Biochemist: The target is 6-carboxy-5,6,7,8-tetrahydropterin synthase from Pseudomonadota.
Target sequence: MQFTVHQRFFFDAAHTLQREVEAAGSRRIHGHTYHAEISVAGPRDPETGMVIDLGHLRTRCAALREQLDHHLLDEVPGLGPATLENLCVFIATALADLRPAPSRVRVWREGVGDGCVLDL
Starting antibody, VH and VL: VH: QVQLQQSGAELVKPGASVKLSCTPSGFNLLNLWIQWVKQRPEQGLEWIGRIYANNGDIKYDPKFQGKATITADTSSNTAYLQLSSLTSEDTAVYYCASQGLQIANAGVLHYWGQGTTVTVSS VL: DIEMTQSPSSLGVSVGEKVTMSCKSSQNLYYSNDGKNYLAWYQQKPGQSPKLLIYWASTRASGVPDRFTGTGSGTDFTLTISSVKAEDLAVYYCQQDYPHVLTFGAGTKLELK

Here is the predicted structure of the unmutated complex.
């Protein structure tokens, strides 16, 4: 019997990432609300009844949120260009010590209507 | 391609301290889980500890508590291993290693430094 | 807390022979939660740094020849070299990585006759 559990968080951040299809505005500071979802797939542990301890995952996500929330993403160390793809990689790398390992990281912006999924 | 450049060989006296360095090239230290591994002459591999410099996550094997101190300096893109109160038991090759591009598993050591030989003379 | 036991401690073989070596964990490394065995194999040739061969018990790292095969699950794991070459003279280490501590086995030394 297989389950997928997840933990979500959101953060408000800004960036100056340039895009070919946008006018000069994209070279300025833009603020967005980003949503992240970390998924872990598997059966329940027979001893604990859990796929993963969601309380622990929540604590790890809170630490990630502190690195991202209310920041200019261009200045977040180790992120690189402030793309949805790089946010997924940043989050996944920070959680690479988790056991069981995350099966998926998703980042999206409701107000823009775009998103990225990283399958692990 | 990640390369982990380690500092040169050390010849030190008992009771002293030594600080070894590990500098990734072609990769930002903040994207790496850096593991430290000890290998005594003609013996196996022992895990010392690790650091993820981006969030300050540091862990040690209990056997190395008080012996080893793992740090990082992001401005120089370098991780460090300091060994204190050196004895002959500390004579070994010390490796740094990393998951490199493997983002799903920090404990799988895809890339290894060349090792630093520490010799504690009696 | 986790002990990794490798056997034999050394093994003499001829070029072209099939070799198997064993790694046993004191704890279950198969996590049905994600279907992974958290075990890796490393090769260390004389005078060199260790090199990753196998991770997740059976996945070959990039560039590793297909004569190297990892098998096993749970507590019992095997590394097989289907046809030994002279360049395979090395010590082979298994390693677990759960959850915050890495533990290596003592190694199996492969010697060519």
């Amino acid at each position: 019997m297989q389950f997928t559990v997840h933990q979500r968080f959101f953060f408000d951040a800004a960036h100056t990432l340039q895009r070919e299809v946008e006018a000069a505005g994209s070279r300025r500071i833009h603020g967005h609300t980003y949503h992240a979802e970390i998924s872990v797939a598997g059966p329940r542990d027979p001893e604990t009844g859990m796929v993963i301890d969601l309380g622990h995952l929540r604590t790890r996500c809170a630490a990630l949120r502190e690195q991202l929330d209310h920041h200019l993403l261009d200045e977040v160390p180790g992120l690189g260009p402030a793309t949805l793809e790089n946010l997924c990689v940043f989050i996944a790398t920070a959680l690479a010590d988790l056991r069981p390992a995350p099966s998926r990281v998703r980042v999206w912006r409701e107000g823009v209507g775009d998103g990225c999924v990283l399958d692990l | 391609q990640v390369q982990l450049q380690q500092s040169g060989a050390e010849l030190v006296k008992p009771g002293a301290s030594v600080k070894l360095s590990c500098t990734p090239s072609g990769f930002n230290l903040l994207n790496l889980w850096i593991q430290w591994v000890k290998q005594r002459p003609e013996q196996g591999l022992e895990w010392i500890g690790r650091i993820y410099a981006n969030n300050g996550d540091i862990k040690y094997d209990p056997k190395f508590q008080g012996k080893a101190t793992i740090t990082a300096d992001t401005s120089s893109n370098t991780a460090y291993l300091q060994l204190s109160s050196l004895t002959s038991e500390d004579t070994a090759v010390y490796y740094c290693a990393s998951q490199g591009l493997q983002i799903a598993n920090a404990g799988v050591l895809h890339y290894w430094g060349q090792g630093t030989t520490v010799t504690v003379s009696s | 807390d986790i002990e990794m036991t490798q056997s034999p401690s050394s093994l003499g073989v001829s070029v072209g022979e099939k070799v198997t070596m064993s790694c046993k964990s004191s704890q279950n490394l198969y996590y049905s939660n994600d279907g992974k065995n958290y075990l890796a194999w490393y090769q260390q040739k004389p005078g060199q740094s260790p090199k990753l061969l196998i991770y997740w018990a059976s996945t070959r790292a990039s560039g590793v020849p297909d004569r190297f095969t990892g098998t096993g699950s749970g507590t019992d794991f095997t590394l097989t070299i289907s046809s030994v070459k002279a360049e395979d003279l090395a010590v082979y280490y298994c390693q677990q990585d759960y959850p915050h501590v890495l533990t290596f086995g003592a190694g199996t030394k492969l010697e060519l006759k």
Nobody has measured binding here; the structures and the effects of each change all come from a structure prediction model. Residues are counted straight along each chain. The starting antibody is our first reference. True or false: Y52M, in CDR-H2 of VH, strengthens binding to the target.

Structural biologist: False; binding is predicted to get much weaker. In the reference, VH Y52 packs against target T93 and A94. With M52, the model no longer settles on a reliable placement, so there are no new contacts to read. Methionine is nonpolar but has no aromatic ring, which may be what this spot misses. The reference stays.

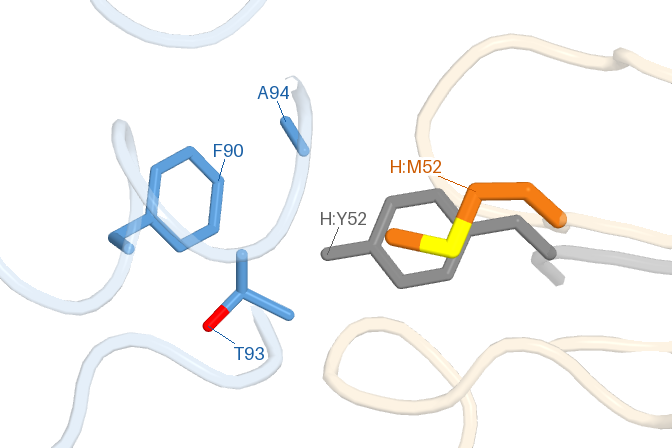
Close-up of VH Y52M, with the old side chain in gray, the new one in orange and target residues F90, T93 and A94 in blue. Throughout, dashed lines are the polar contacts of just the one model drawn; some don't hold up in repeat predictions, and the text doesn't count them.

Biochemist: Next, three changes together: VH N31Q in CDR-H1, VH Q99K in CDR-H3 and VL Y38R in CDR-L1. How do you rate them as a modification to the binder's binding?

Structural biologist: Harmful, most likely, and by a large margin in the prediction. VH N31 packs on target G78, VH Q99 only grazes target T93, and VL Y38 packs on target R99. The modelled complex loses its definition with all three replaced. One plausible factor is VL R38, which would set a positive charge beside the positive R99, but the step can't separate the three. The reference is unchanged.

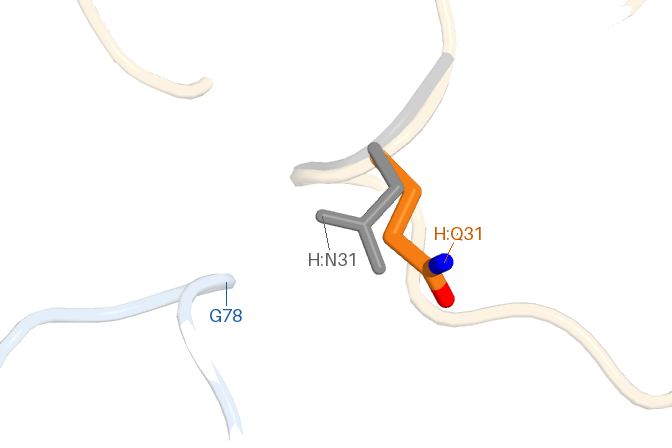
Close-up of VH N31Q, with the variant laid onto the earlier design's pose and target residue G78 drawn.

Biochemist: Identify the impact on binding strength of VH A104V in CDR-H3 with VL N33D and Y38F in CDR-L1.

Structural biologist: Binding strength is predicted to decrease sharply. VL N33 is busy in the reference: its backbone pairs with the backbone of target G42, its side chain hydrogen-bonds to the backbone of V51, and it packs on V51 and P100. VL Y38 packs on R99, while VH A104 makes only slight contact with A96 and A101. None of these can be traced with confidence afterward. Aspartate brings a negative charge where a neutral amide sat, which may disturb that polar network, though the other two changes could contribute. We keep the reference.

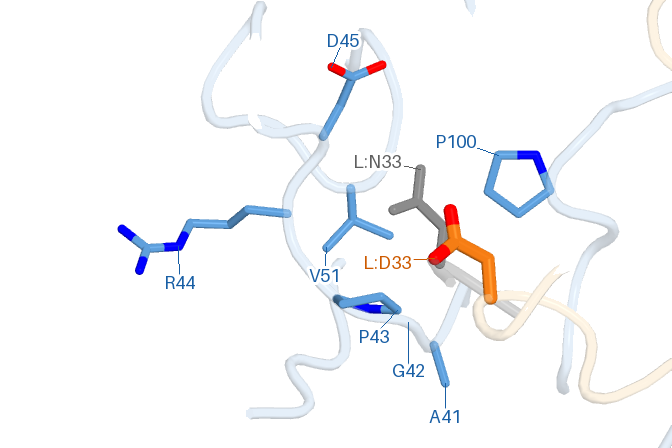
Close-up of VL N33D, with target residues A41, G42, P43, R44, D45, V51 and P100 drawn.

Biochemist: True or false: VH G100K in CDR-H3 plus VL D97G in CDR-L3 strengthens binding to the target.

Structural biologist: True, binding is predicted to improve. That is surprising, because VL D97 forms a salt bridge with target R99, and G97 merely brushes it. VH position 100 has no steady target contact before or after. Elsewhere, VH N31 gains a hydrogen bond to the backbone of G78, L101 packs on A92 and N105 packs on A101. In exchange, VH N54 loses its backbone hydrogen bond to Q67 and its packing on F90, and I103 loses L120. These mixed contacts don't explain the gain, and neither change can claim it alone. Both carry forward in the new reference.

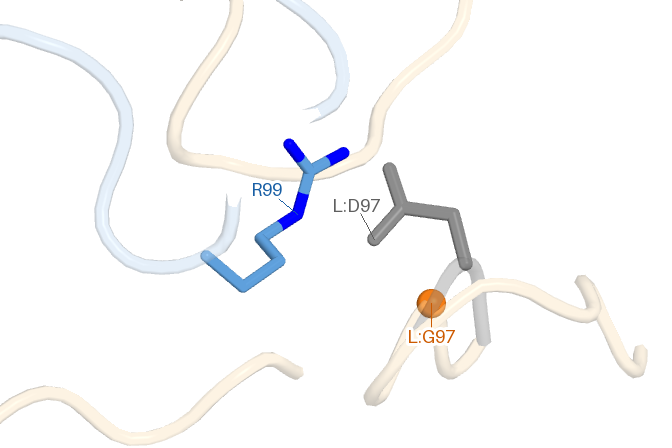
Close-up of VL D97G, with target residue R99 drawn.

Biochemist: On that reference, how do you rate VH A104Y, in CDR-H3?

Structural biologist: Harmful, most likely, with a large predicted loss. VH A104 packs on target A96, and once tyrosine replaces it the model can't place the partners dependably. Without a trustworthy pose, the contacts offer no reason. What the step does show is that this tyrosine, as a lone change in this reference, is poorly predicted. A104 stays.

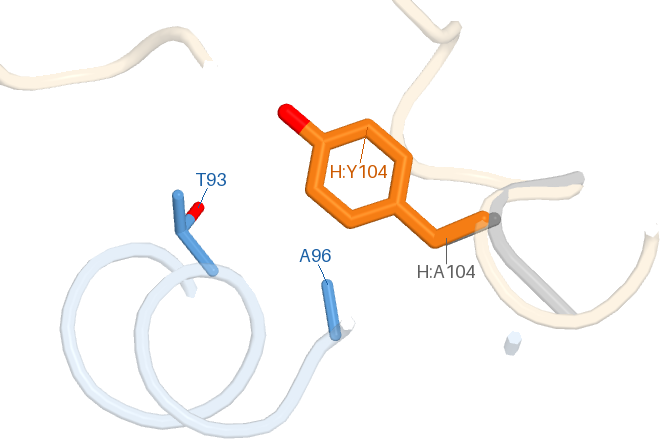
Close-up of VH A104Y, with target residues T93 and A96 drawn.

Biochemist: Identify the impact on binding strength of VH N105F in CDR-H3 together with VL Y31N in CDR-L1.

Structural biologist: Binding strength is expected to drop substantially. VH N105 packs on target A101. VL Y31 hydrogen-bonds to the backbone of R99 and packs on R99 and P100. Neither set of contacts can be recovered from the uncertain new model. Asparagine at VL 31 gives up an aromatic surface beside R99 and P100, which may hurt, but the pair isn't separated. The reference holds.

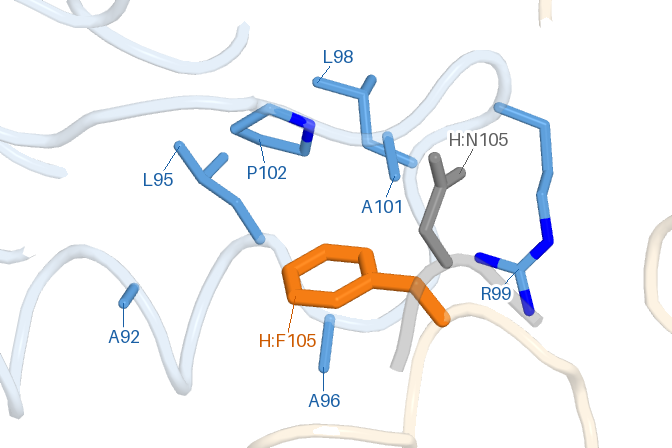
Close-up of VH N105F, with target residues A92, L95, A96, L98, R99, A101 and P102 drawn.

Biochemist: True or false: VL H100L, in CDR-L3, strengthens binding to the target.

Structural biologist: False; binding is predicted to get weaker, though without the collapse seen in the previous step. VL H100 lies at the edge of target D97, and L100 has no steady contact at all. VL N33 also stops packing on P100. A polar histidine probably suits an acidic neighbor better than a greasy leucine does. H100 remains in the reference.

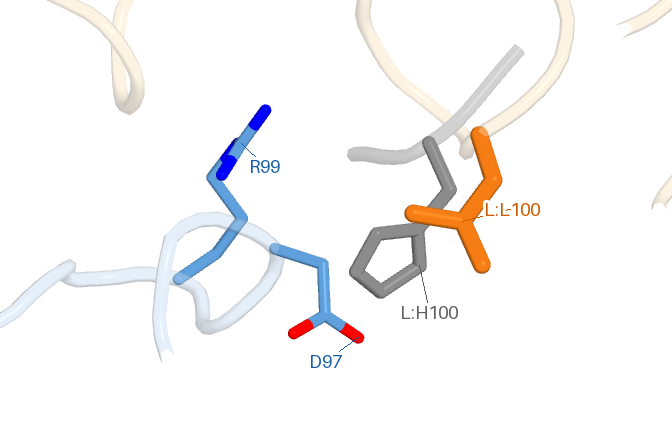
Close-up of VL H100L, with target residues D97 and R99 drawn.

Biochemist: Now VH W33Y in CDR-H1 and VH N54T in CDR-H2. How do you rate the pair?

Structural biologist: Harmful, most likely, and severely so in the prediction. VH W33 hydrogen-bonds to the backbone of target T93 and packs on D97. The N54 side chain hydrogen-bonds to Q67 and to the backbone of P77. The new model is too unsure to show what survives. Tyrosine is smaller than tryptophan and may cover this patch less well, but N54T could be equally to blame. Neither is kept.

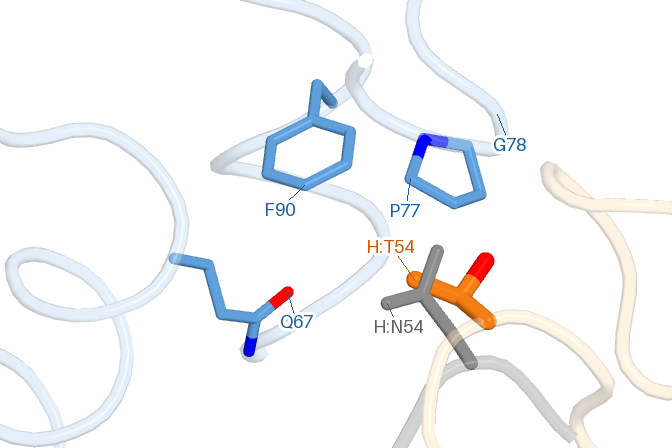
Close-up of VH N54T, with target residues Q67, P77, G78 and F90 drawn.

Biochemist: Identify the impact on binding strength of VH Y52E and N54Q, both in CDR-H2, with VL Y31S in CDR-L1.

Structural biologist: Binding strength is predicted to fall steeply. The reference has VH Y52 on target T93 and A94, VH N54 bonded to Q67 and the P77 backbone, and VL Y31 bonded to the R99 backbone while packing on R99 and P100. No dependable arrangement replaces them. As with Y52M, VH position 52 loses its ring, which is a likely contributor among three. The reference stands.

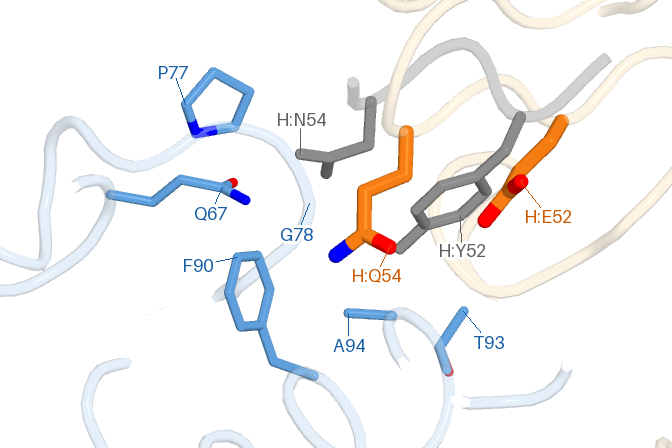
Close-up of VH N54Q and Y52E, with target residues Q67, P77, G78, F90, T93 and A94 drawn.

Biochemist: True or false: VH Q99F, in CDR-H3, strengthens binding to the target.

Structural biologist: True, binding is predicted to improve. VH Q99 just skims target A96, whereas F99 packs on it. VL P99 also gains a hydrogen bond from its backbone to R99. A large nonpolar ring probably suits the small nonpolar alanine better than a polar amide does. This is a single change, so the predicted gain belongs to it, and F99 joins the reference.

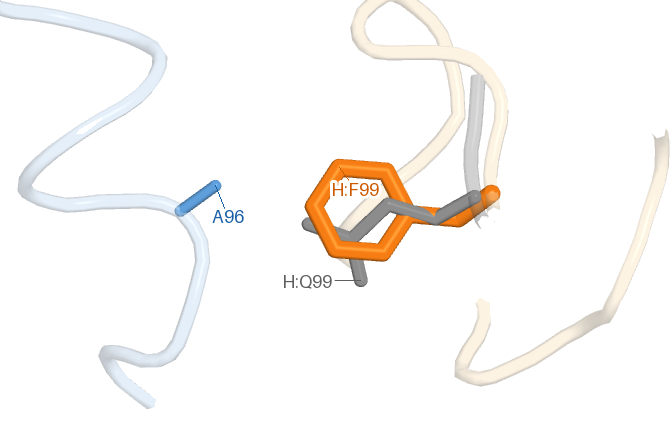
Close-up of VH Q99F, with target residue A96 drawn.

Biochemist: VL G35W in CDR-L1 and VL P99Y in CDR-L3 come next. How do you rate them?

Structural biologist: Harmful, most likely, with a large predicted loss. VL G35 touches target P43 lightly, and W35 touches M1 just as lightly, so the added bulk earns little. VL P99 had packed on R99 and bonded to it through its backbone; Y99 has no steady contact, and neighboring VL Y98 comes off R99 too. The weakened grip on R99 is the likelier reason, though the two changes were made together. The reference doesn't move.

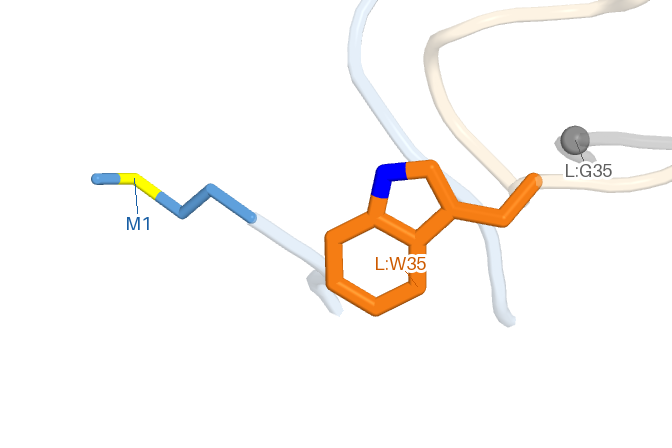
Close-up of VL G35W, with target residue M1 drawn.

Biochemist: Identify the impact on binding strength of VH W33E and I34V in CDR-H1 with VH N54I in CDR-H2.

Structural biologist: Binding strength is predicted to decrease greatly. VH W33 bonds to the target's T93 backbone and packs on D97, N54 bonds to Q67 and the P77 backbone, and I34 has no steady target contact. The altered complex can't be modelled with any assurance. Glutamate at 33 would bring a negative charge toward the acidic D97, a probable penalty, but N54I also removes a polar group. All three are dropped.

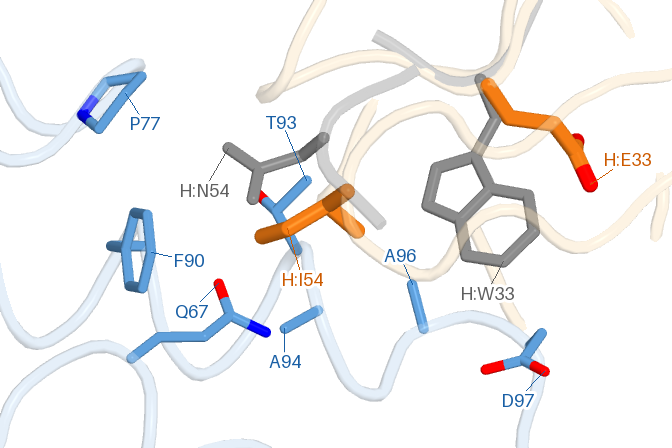
Close-up of VH N54I and W33E, with target residues Q67, P77, F90, T93, A94, A96 and D97 drawn.

Biochemist: True or false: VH N54Q with VH D57E, both in CDR-H2, strengthens binding to the target.

Structural biologist: False; binding is predicted to get weaker, by less than in the last step. This time the pose is readable. Q54 keeps the hydrogen bond to the target's P77 backbone and packs on F90, but loses the one to Q67. VH position 57 remains an acid near the acidic D97, so that unfavorable pairing isn't relieved. The lost Q67 bond may account for the decline. N54 and D57 stay.

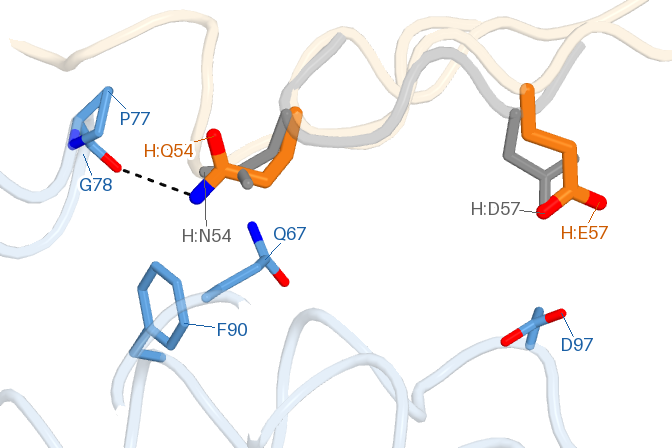
Close-up of VH N54Q and D57E, with target residues Q67, P77, G78, F90 and D97 drawn.

Biochemist: How do you rate VH Y52I in CDR-H2, VH N105Q in CDR-H3 and VL Y31T in CDR-L1 as a set?

Structural biologist: Harmful, most likely, and strongly so by prediction. VH Y52 packs on target T93 and A94, and VH N105 bonds to the A101 backbone and packs on A101. VL Y31 has no steady contact in this reference. The resulting model is too indefinite to compare. Isoleucine is another nonpolar side chain without a ring at VH 52, in line with the earlier losses there, but the set isn't untangled. The reference continues.

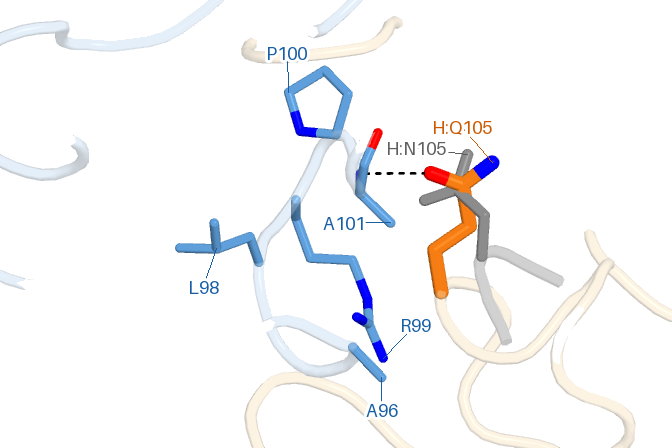
Close-up of VH N105Q, with target residues A96, L98, R99, P100 and A101 drawn.

Biochemist: Identify the impact on binding strength of VH A104Y and A106I in CDR-H3 with VL G35Q in CDR-L1.

Structural biologist: Binding strength is predicted to increase. VH A104 had only a backbone hydrogen bond to target R99. Y104 bonds to the A92 backbone and packs on A92, A96, A101, P102 and L120. I106 packs on A96 and D97, where A106 had no steady contact, and VL Q35 now packs on P43. VH N105 trades its A101 contacts for a hydrogen bond to R99, VH L101 leaves A92, and VL D34 and Y38 pack on P100 and R99. The larger side chains probably help by covering more surface. A104Y failed alone, before F99 was present, so its success here depends on context that isn't isolated. All three enter the reference.

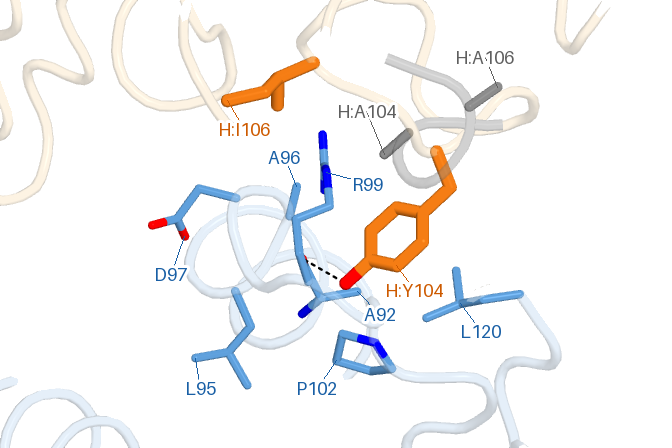
Close-up of VH A104Y and A106I, with target residues A92, L95, A96, D97, R99, P102 and L120 drawn.

Biochemist: True or false: VH I106Q, in CDR-H3, strengthens binding to the target.

Structural biologist: False; binding is predicted to get much weaker. I106 packs on target A96 and D97, while Q106 barely reaches R99. VH L101 also loses V89 and VL Y98 loses R99; a new hydrogen bond from VL N33 to the V51 backbone doesn't make up for it. Swapping a nonpolar side chain for a polar one beside A96 is the likely fault. I106 stays.

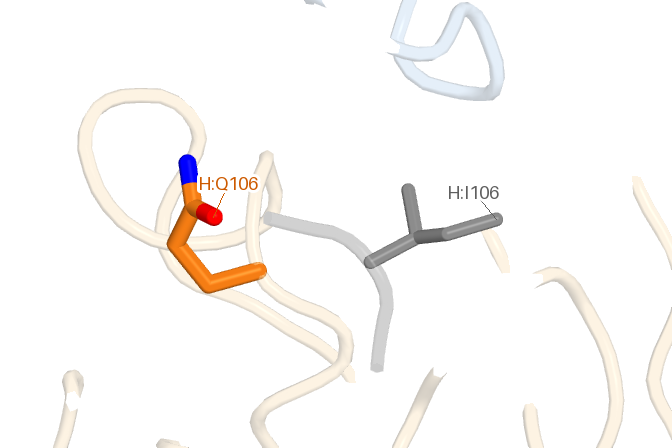
Close-up of VH I106Q, with the old binder laid onto the new pose and no target residue close enough to be drawn.

Biochemist: So which design is the overall best?

Structural biologist: The reference from the step before this one. It carries VH Q99F, G100K, A104Y and A106I with VL G35Q and D97G, and is predicted to bind far better than the start.
Final antibody, VH and VL: VH: QVQLQQSGAELVKPGASVKLSCTPSGFNLLNLWIQWVKQRPEQGLEWIGRIYANNGDIKYDPKFQGKATITADTSSNTAYLQLSSLTSEDTAVYYCASFKLQIYNIGVLHYWGQGTTVTVSS VL: DIEMTQSPSSLGVSVGEKVTMSCKSSQNLYYSNDQKNYLAWYQQKPGQSPKLLIYWASTRASGVPDRFTGTGSGTDFTLTISSVKAEDLAVYYCQQGYPHVLTFGAGTKLELK

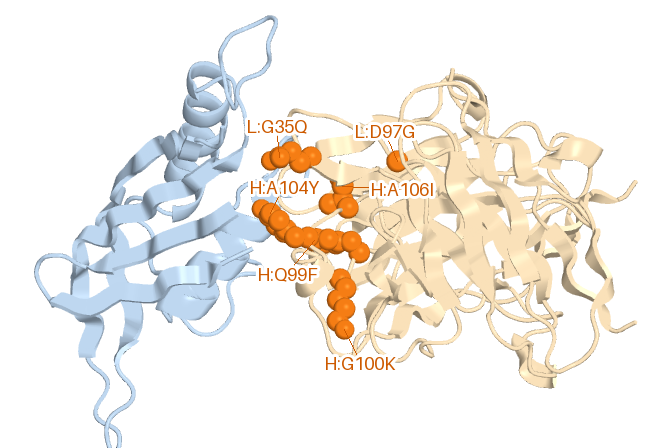
The whole final complex, with the target in pale blue, the binder in pale orange and the side chains that differ from the start as orange spheres.

Biochemist: What does this target want from a binder?

Structural biologist: The predictions favor a mostly nonpolar CDR-H3 over the target's A92 to P102 stretch and L120. F99 and I106 have the clearest support, since single changes tested them; Y104 looks valuable only in the right surroundings. In CDR-H2, keep an aromatic at VH 52 against T93 and A94: methionine alone fails, and glutamate and isoleucine fail in company. Keep N54 for its polar contact with Q67, and W33 for T93 and D97, though their replacements were always tested in groups.

On the light chain, the predictions favor keeping H100 near D97 and, less certainly, Y38 by R99. The salt bridge from VL D97 to R99 proves dispensable when G100K is also present. What to avoid: a polar side chain at VH 106, leucine at VL 100 and, as a reasonable caution rather than an isolated result, extra negative charge facing D97 or positive charge facing R99.